# Mutating a minibinder against a rubrerythrin domain

The surface our binder covers is a stretch of helices, where aromatic and aliphatic side chains lie among charged and polar ones. It belongs to a rubrerythrin diiron-binding domain-containing protein from the Parcubacteria group.

Here is the target: MKNAMDEREYQFYIADQLAKNEDKLSELYALYGEKFTFMKKFWDELTEDELGHGAWVRTLRKKIEDGTVQFGEHRFNKDLLEDFYKNVQLQIFEAEKEISLVDALRNAVKMEQTMIEKRFFDVFKGDSVELEILLLALRYSTENHLKTVADRYKSEIGEMGQGIAAQTA

And here is the starting binder, 85 residues long: SAAFDLYVLYKLLLIFIKNVNEEELNDVEKLVNKASEEELSADTKSTMQKMIKEARKLIEKAKTATPEEKDALQEEFKGIYEELV

Modelled complex:
């Protein structure tokens, strides 16, 4: 790449989109907590974690500004990040109308699984140590969330040993 | 900042204690140990190494811990982190 300003614009855009994604996901989980008050603690813990992720990513933006973190164009897939945001917005819109607990849990599994499957937080060769630690923290938190929501989903549907991907792909 | 990097590692190590992620801790230790002084200051690196060492002790305890005991181990790690930073 010949233009450092284009790379900086890309980096800021990615950091901003990552933060927006985490904030929007926290809004979805907060809405589920309001709809399913018997499980409010379950959803509030997810909500607080996603707000924390947003704050971590906003600090990434600061590290880009001071040159501590850098990455090239296409390090992250801009279109996949944008699609994730739009999908969460759609789930909020649908949940505001009406949603069952089973469908909310299925949606939560789908959102967490998408971030893993589309490799939002994979570490690449050349990443700075600070970026690697941040991405590892985001990845393992997401994997923990996936386990949490998937286990509860399985409990609600009363089936043991069948993967969600095998049933709902 | 160095304070933020330590905080993010702290949150990661809490997850490793809860889930008993020993192999993943080894990978993080390797990452921190190989970092140059330009990547991590000596003070930050030393503090991260101490945090990882303490987290490893708690992960060993977590292998035979109940969920309530794992919560207590995470609270213990919070106290250790607050002393180190």
């Amino acid at each position: 790449m010949k233009n450092a300003m284009d790379e900086r614009e890309y980096q800021f855009y990615i950091a901003d989109q990552l933060a927006k994604n985490e904030d929007k996901l926290s809004e979805l989980y907060a809405l589920y907590g309001e709809k399913f008050t018997f499980m409010k603690k379950f959803w509030d813990e997810l909500t607080e974690d996603e707000l924390g992720h947003g704050a971590w990513v906003r600090t990434l933006r600061k590290k880009i500004e001071d040159g501590t973190v850098q990455f090239g164009e296409h390090r992250f897939n801009k279109d996949l990040l944008e699609d994730f945001y739009k999908n969460v917005q759609l789930q909020i819109f649908e949940a505001e109308k009406e949603i069952s607990l089973v469908d909310a849990l299925r949606n939560a599994v789908k959102m967490e699984q998408t971030m893993i499957e589309k490799r939002f937080f994979d570490v690449f060769k050349g990443d700075s140590v600070e970026l690697e630690i941040l991405l590892l923290a985001l990845r393992y938190s997401t994997e923990n969330h996936l386990k949490t929501v998937a286990d509860r989903y399985k409990s609600e549907i009363g089936e043991m040993g069948q993967g969600i991907a095998a049933q709902t792909a | 900042s160095a304070a933020f990097d330590l905080y993010v590692l702290y949150k990661l190590l809490l997850i490793f204690i809860k889930n008993v992620n020993e192999e993943e801790l080894n990978d993080v230790e390797k990452l921190v140990n190989k970092a140059s002084e330009e990547e991590l200051s000596a003070d930050t690196k030393s503090t991260m190494q101490k945090m990882i060492k303490e987290a490893r002790k708690l992960i060993e305890k977590a292998k035979t811990a109940t969920p309530e005991e794992k919560d207590a181990l995470q609270e213990e790690f919070k106290g250790i982190y607050e002393e180190l930073v």

Every structure and change in binding we discuss comes from a prediction model, not from the lab. Mutations are always in the binder, and each variant is compared with the parent sequence, the best design up to that point.

## Valine in place of Leu12, proline in place of Glu24

We begin with valine at 12 and proline at 24, a variant predicted to bind far more weakly. Leu12, in the binder's first helix, rests against the target's Leu136, Ala137 and Tyr140, whereas valine reaches only Ala137. Proline, in the second helix, keeps the contact with Tyr140, while binder Leu31 loses target Val129. The shorter side chain may be responsible, but proline can also disturb a helix.

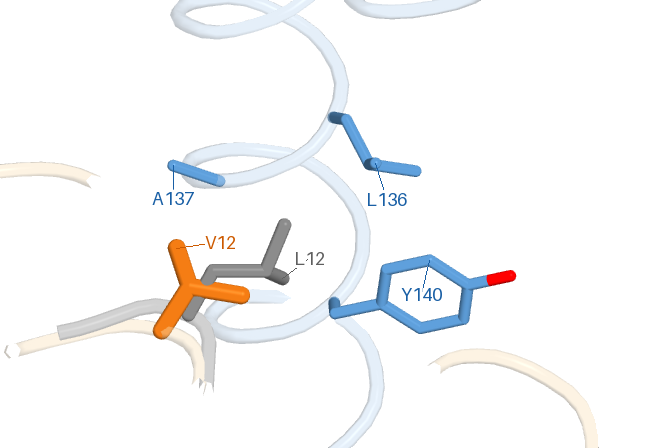
Valine in place of Leu12 near target Leu136, Ala137 and Tyr140, with the old side chain gray, the new one orange and target residues blue. Only one of the repeated predictions is pictured each time, with dashes for its possible hydrogen bonds; some don't hold up in repeat predictions, and the text doesn't count them.

## Histidine in place of Leu12, valine in place of Leu31

Histidine at 12 with valine at 31 ranks far worse. Leu31, in the second helix, ordinarily meets the target's Val129 and Glu132. The model cannot place this variant reliably, so we have no new contacts to help divide the blame.

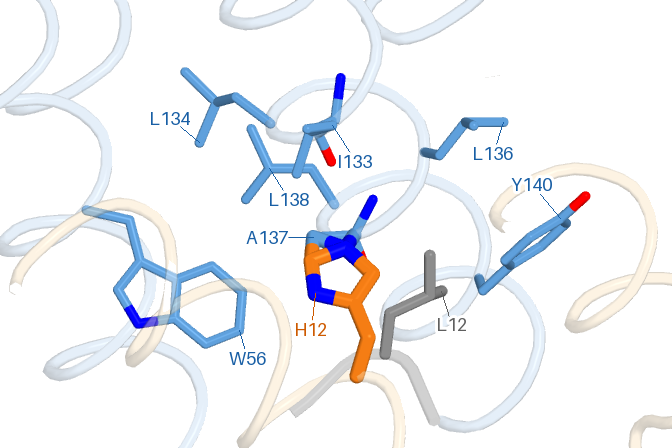
Histidine in place of Leu12, with target residues including Leu136, Ala137 and Tyr140.

## Valine in place of Phe16

Valine at 16, in the first helix, leaves predicted binding about the same. Like phenylalanine, it touches the target's Tyr140, so an aromatic ring appears dispensable here. Elsewhere, binder Leu31 gains target Ile133, and binder Glu24 approaches the similarly charged target Glu143. We keep phenylalanine.

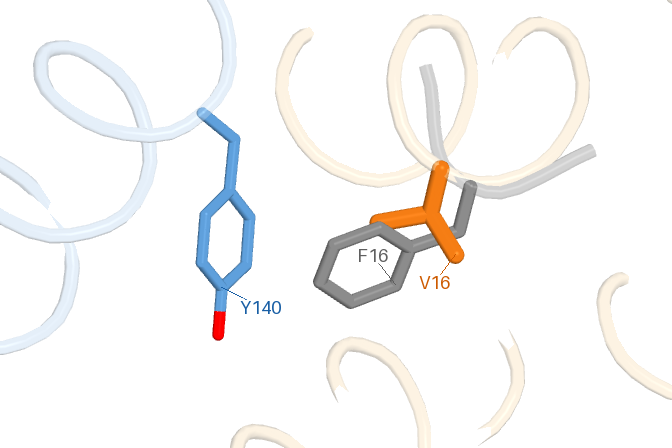
Valine in place of Phe16, beside target Tyr140.

## Leucine in place of Glu24

Leucine at 24 is expected to reduce affinity. Both side chains lie against the target's Tyr140, and binder Val8 even gains target Trp56. These contacts do not explain the loss.

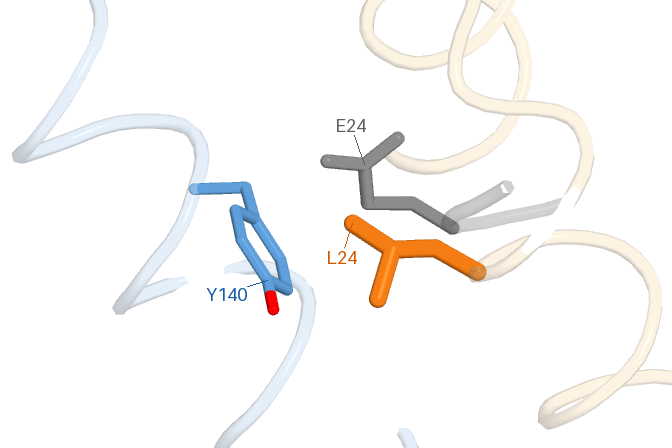
Leucine in place of Glu24, beside target Tyr140.

## Tyrosine in place of Asp5, asparagine in place of Leu31

Tyrosine at 5 with asparagine at 31 is far inferior by the score. Asp5, in the first helix, forms a salt bridge with the target's Lys63, though it also sits near the negative Glu130. Tyrosine touches both, along with Thr59, but gives up the bridge. Asparagine hydrogen-bonds to target Glu132 and loses Val129, while binder Glu24 adds a hydrogen bond to Tyr140. Either the lost charge pair or the lost hydrophobic contact could outweigh these gains.

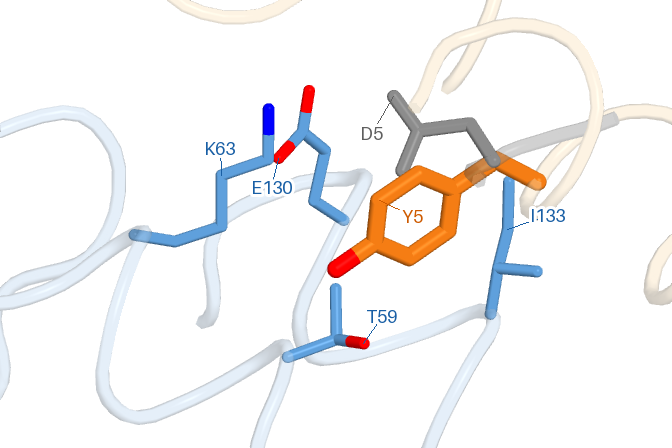
Tyrosine in place of Asp5, with target Thr59, Lys63, Glu130 and Ile133.

## Arginine in place of Glu39

Arginine at loop position 39 ranks about level with the parent sequence. Glutamate leans on the target's Val129; arginine only grazes Ser128 and Glu130, and binder Leu40 also leaves Val129. The reversed charge finds no salt bridge, and we keep glutamate.

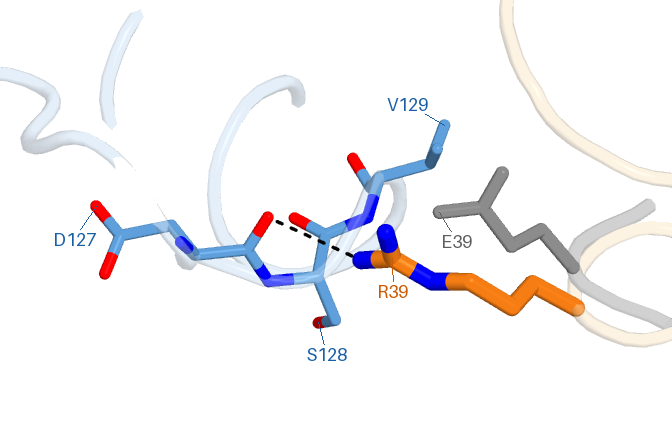
Arginine in place of Glu39, near target Asp127, Ser128 and Val129.

## Glutamine in place of Ser1

With glutamine at the binder's N-terminus, expected affinity hardly moves. Serine brushes the target's Lys63, and glutamine brushes Asp66 as well. Such glancing contacts probably contribute little, and serine stays.

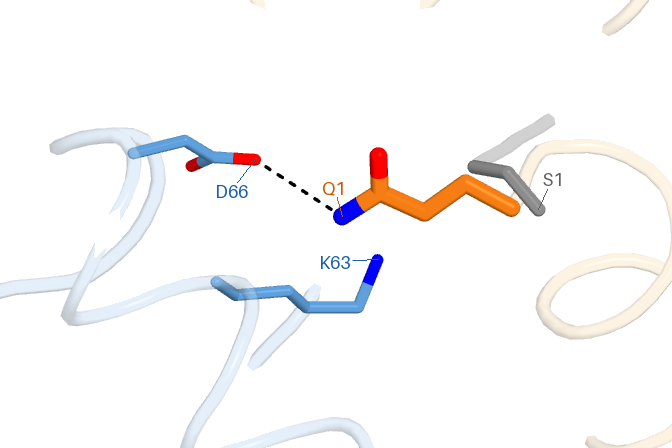
Glutamine in place of Ser1, near target Lys63 and Asp66.

## Tryptophan in place of Leu12

Tryptophan at 12 is predicted to diminish binding sharply. The model finds no dependable arrangement of the complex. Tryptophan is hydrophobic too, so its bulk is the likely difficulty where leucine fits against the target's Leu136, Ala137 and Tyr140.

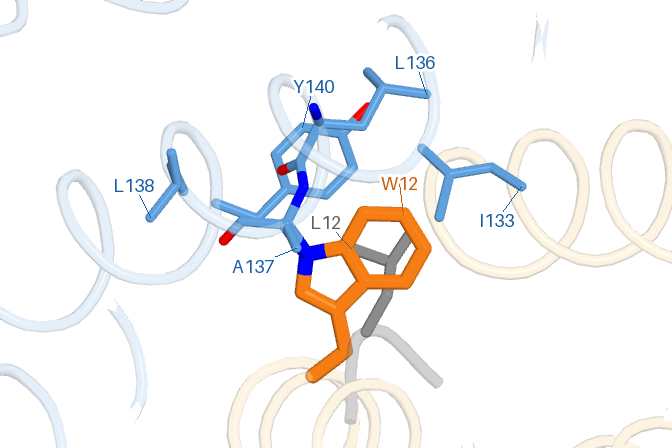
Tryptophan in place of Leu12, with target Ile133, Leu136, Ala137, Leu138 and Tyr140.

## Serine in place of Leu12, tyrosine in place of Asn19

The variant with serine at 12 and tyrosine at 19 ranks far worse. Its docking is uncertain. Serine removes most of leucine's nonpolar surface, and tyrosine replaces a first-helix residue that hydrogen-bonds to the target's Asn144. Either could matter.

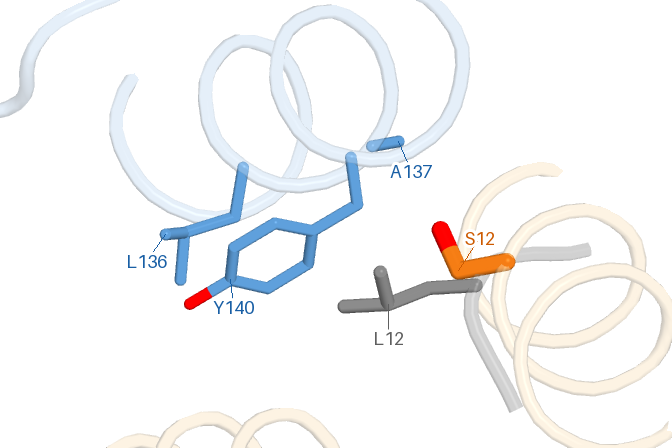
Serine in place of Leu12, with target Leu136, Ala137 and Tyr140.

## Glutamine in place of Ile15

Put glutamine at 15, and the binder is predicted to bind much more weakly. Ile15, a helical turn beyond Leu12, sits against the target's Tyr140 and Ser141. Glutamine retains only Tyr140, and its polar amide is presumably a poor substitute for hydrocarbon there.

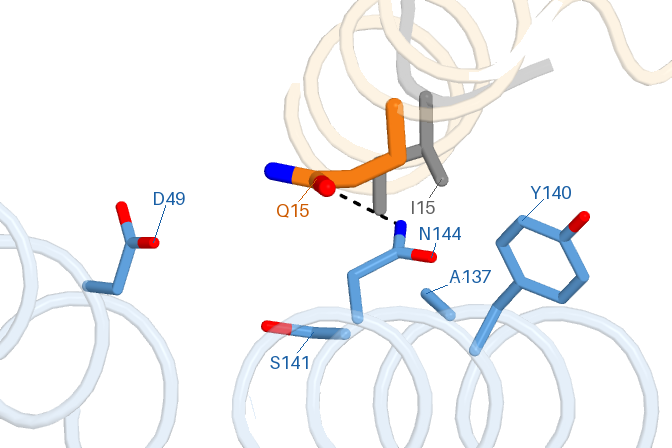
Glutamine in place of Ile15, with target residues including Tyr140 and Ser141.

## Histidine in place of Phe16

Histidine at 16 is expected to reduce affinity greatly. It still meets the target's Tyr140, and binder Leu31 gains target Ile133, much as with valine. Contacts alone cannot separate those outcomes, but chemistry suggests that this position needs nonpolar character more than a ring.

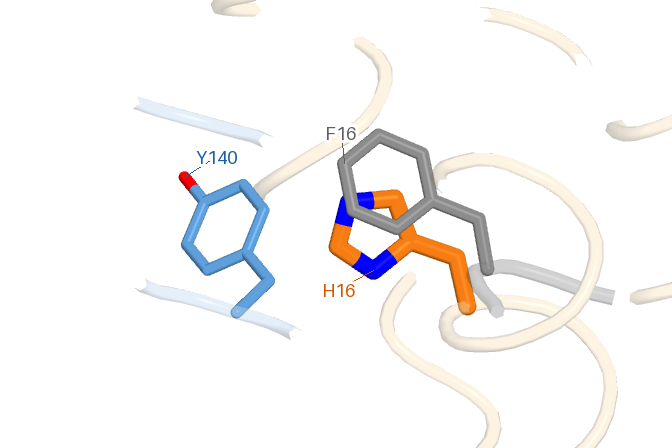
Histidine in place of Phe16, beside target Tyr140.

## Glutamate in place of Leu12

Glutamate at 12 is far inferior by the score. No trustworthy binding geometry emerges. Burying a charge against the target's Leu136, Ala137 and Tyr140 would be costly, and the variants at this position together suggest a need for both leucine's size and its hydrophobicity.

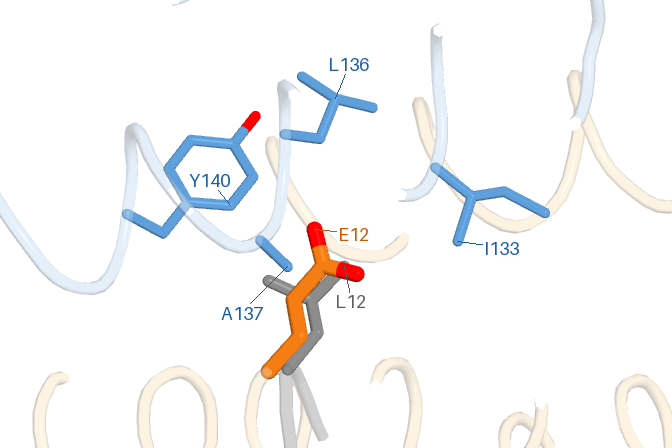
Glutamate in place of Leu12, with target Ile133, Leu136, Ala137 and Tyr140.

## Methionine in place of Ile15

Methionine at 15 ranks about the same as the parent sequence. It preserves the contacts with the target's Tyr140 and Ser141 and adds Ala137. Set beside glutamine, this suggests that the site accepts different shapes if they are nonpolar. Isoleucine stays.

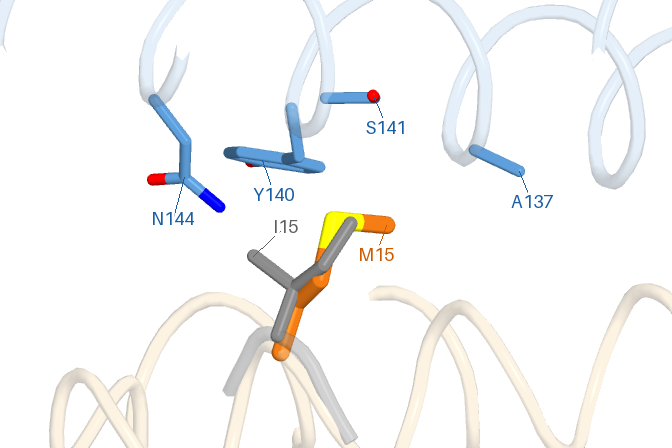
Methionine in place of Ile15, with target Ala137, Tyr140, Ser141 and Asn144.

## Asparagine in place of Leu40

Asparagine at loop position 40 is predicted to diminish binding. Leucine covers the target's Val129, whereas asparagine makes no lasting contact. Binder Glu39 also leaves Val129, although binder Val8 gains target Trp56. Lost hydrophobic cover is plausible, but only a partial explanation, since the Arg39 variant shed the same Val129 contacts without penalty.

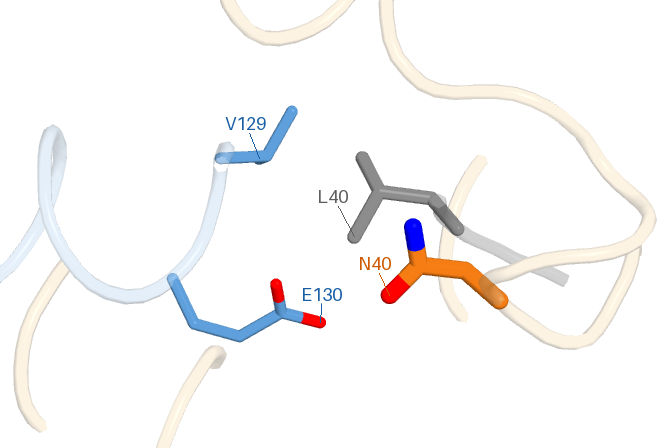
Asparagine in place of Leu40, near target Val129 and Glu130.

## Arginine in place of Lys11, leucine in place of Lys18

With arginine at 11 and leucine at 18, both in the first helix, the variant is predicted to bind more tightly. Lys11 lies against the target's Trp56; arginine keeps that contact and adds a salt bridge to Asp49, plausibly through its longer reach. Lys18 skims target Asn144, while leucine has no persistent partner. The bridge is an attractive explanation, but neither mutation is tested alone. Both enter the parent sequence.

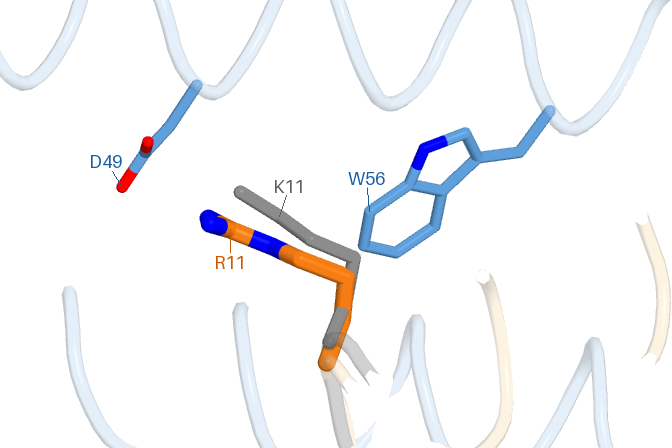
Arginine in place of Lys11, with target Asp49 and Trp56.

## Methionine in place of Leu31

Methionine at 31 makes no appreciable difference to predicted binding. It stays against the target's Glu132 and exchanges Val129 for Ile133, apparently an even trade of hydrophobic neighbors. We retain leucine.

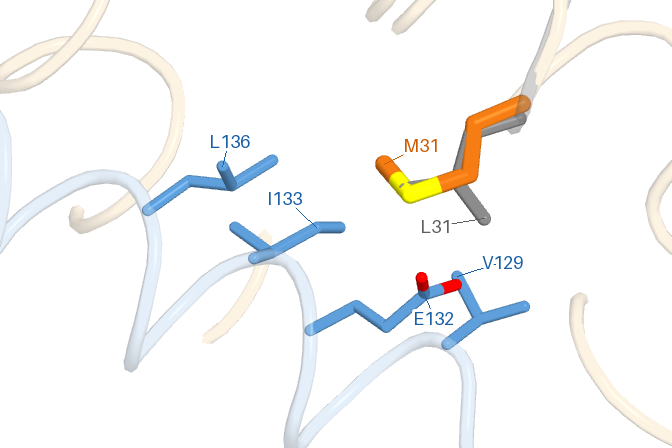
Methionine in place of Leu31, with target Val129, Glu132, Ile133 and Leu136.

## Lysine in place of Leu9

Lysine at 9, in the first helix, ranks far worse. Leucine only just reaches the target's Ile133, yet with lysine the model cannot settle on a placement for the binder. A charge may be unwelcome beside that nonpolar residue, or may upset the binder's own fold.

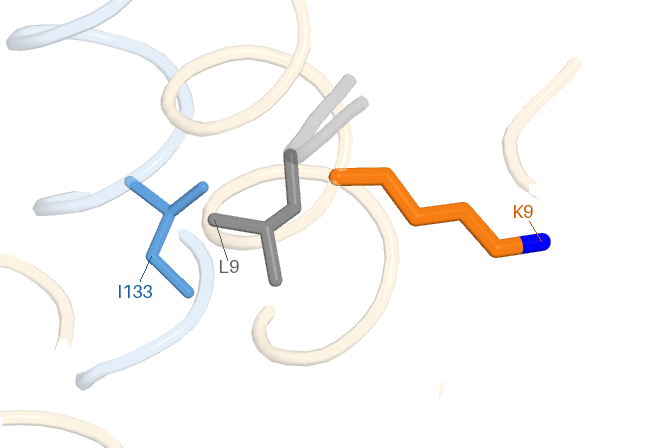
Lysine in place of Leu9 near target Ile133, with the variant laid onto the earlier design's pose.

## Phenylalanine in place of Leu9

Phenylalanine at 9 is expected to enhance affinity. It turns leucine's marginal touch on the target's Ile133 into close packing. Meanwhile, binder Val8 leaves Ile133, and binder Phe4 gains target Ala55. The larger nonpolar side chain probably fills space that leucine leaves open, and we carry it forward.

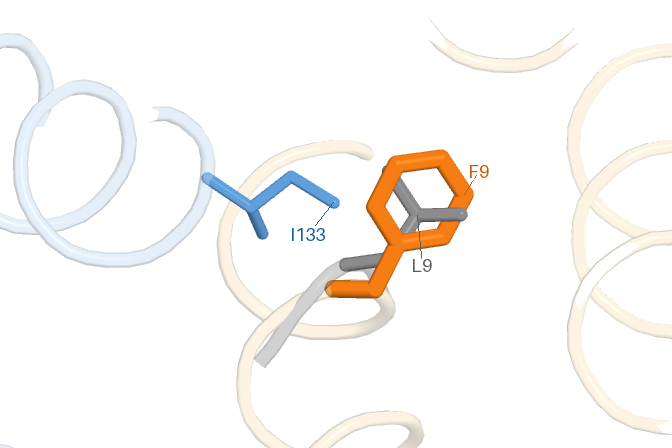
Phenylalanine in place of Leu9, beside target Ile133.

## The resulting design

The best design overall carries Phe9, Arg11 and Leu18: SAAFDLYVFYRLLLIFILNVNEEELNDVEKLVNKASEEELSADTKSTMQKMIKEARKLIEKAKTATPEEKDALQEEFKGIYEELV

It ranks far better than the starting binder, and its interface is predicted with confidence.

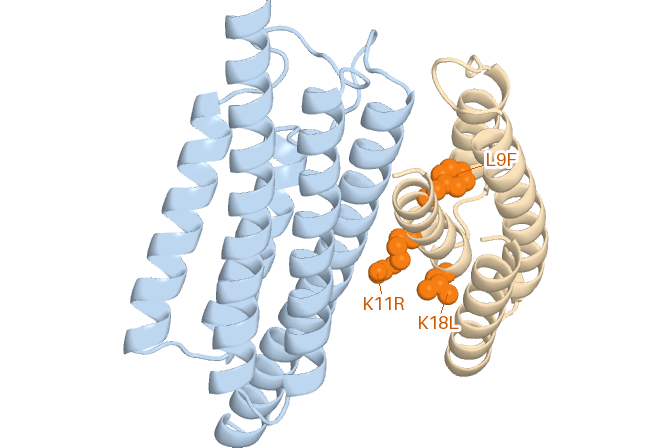
The whole final complex, with the target pale blue, the binder pale orange and side chains that differ from the start as orange spheres.

## What this target wants from a binder

The predictions favor a first helix that lays nonpolar side chains across the target's Ile133, Leu136, Ala137 and Tyr140. On the binder, that means phenylalanine at 9, leucine at 12, isoleucine or methionine at 15, and phenylalanine or valine at 16. Near target Val129 and Ile133, they favor leucine at 40 and leucine or methionine at 31.

Around this center, the preferred design pairs binder Arg11 with target Asp49 and Trp56, Asp5 with Lys63, and Asn19 with Asn144, although none of these positions is varied alone. Binder Phe4 and Val8 also cover Trp56. Glutamate is preferred to leucine at 24, while positions 1 and 39 tolerate the substitutions tried.

What the predictions discourage most is a polar or charged side chain at 9, 12, 15 or 16, or one as bulky as tryptophan at 12.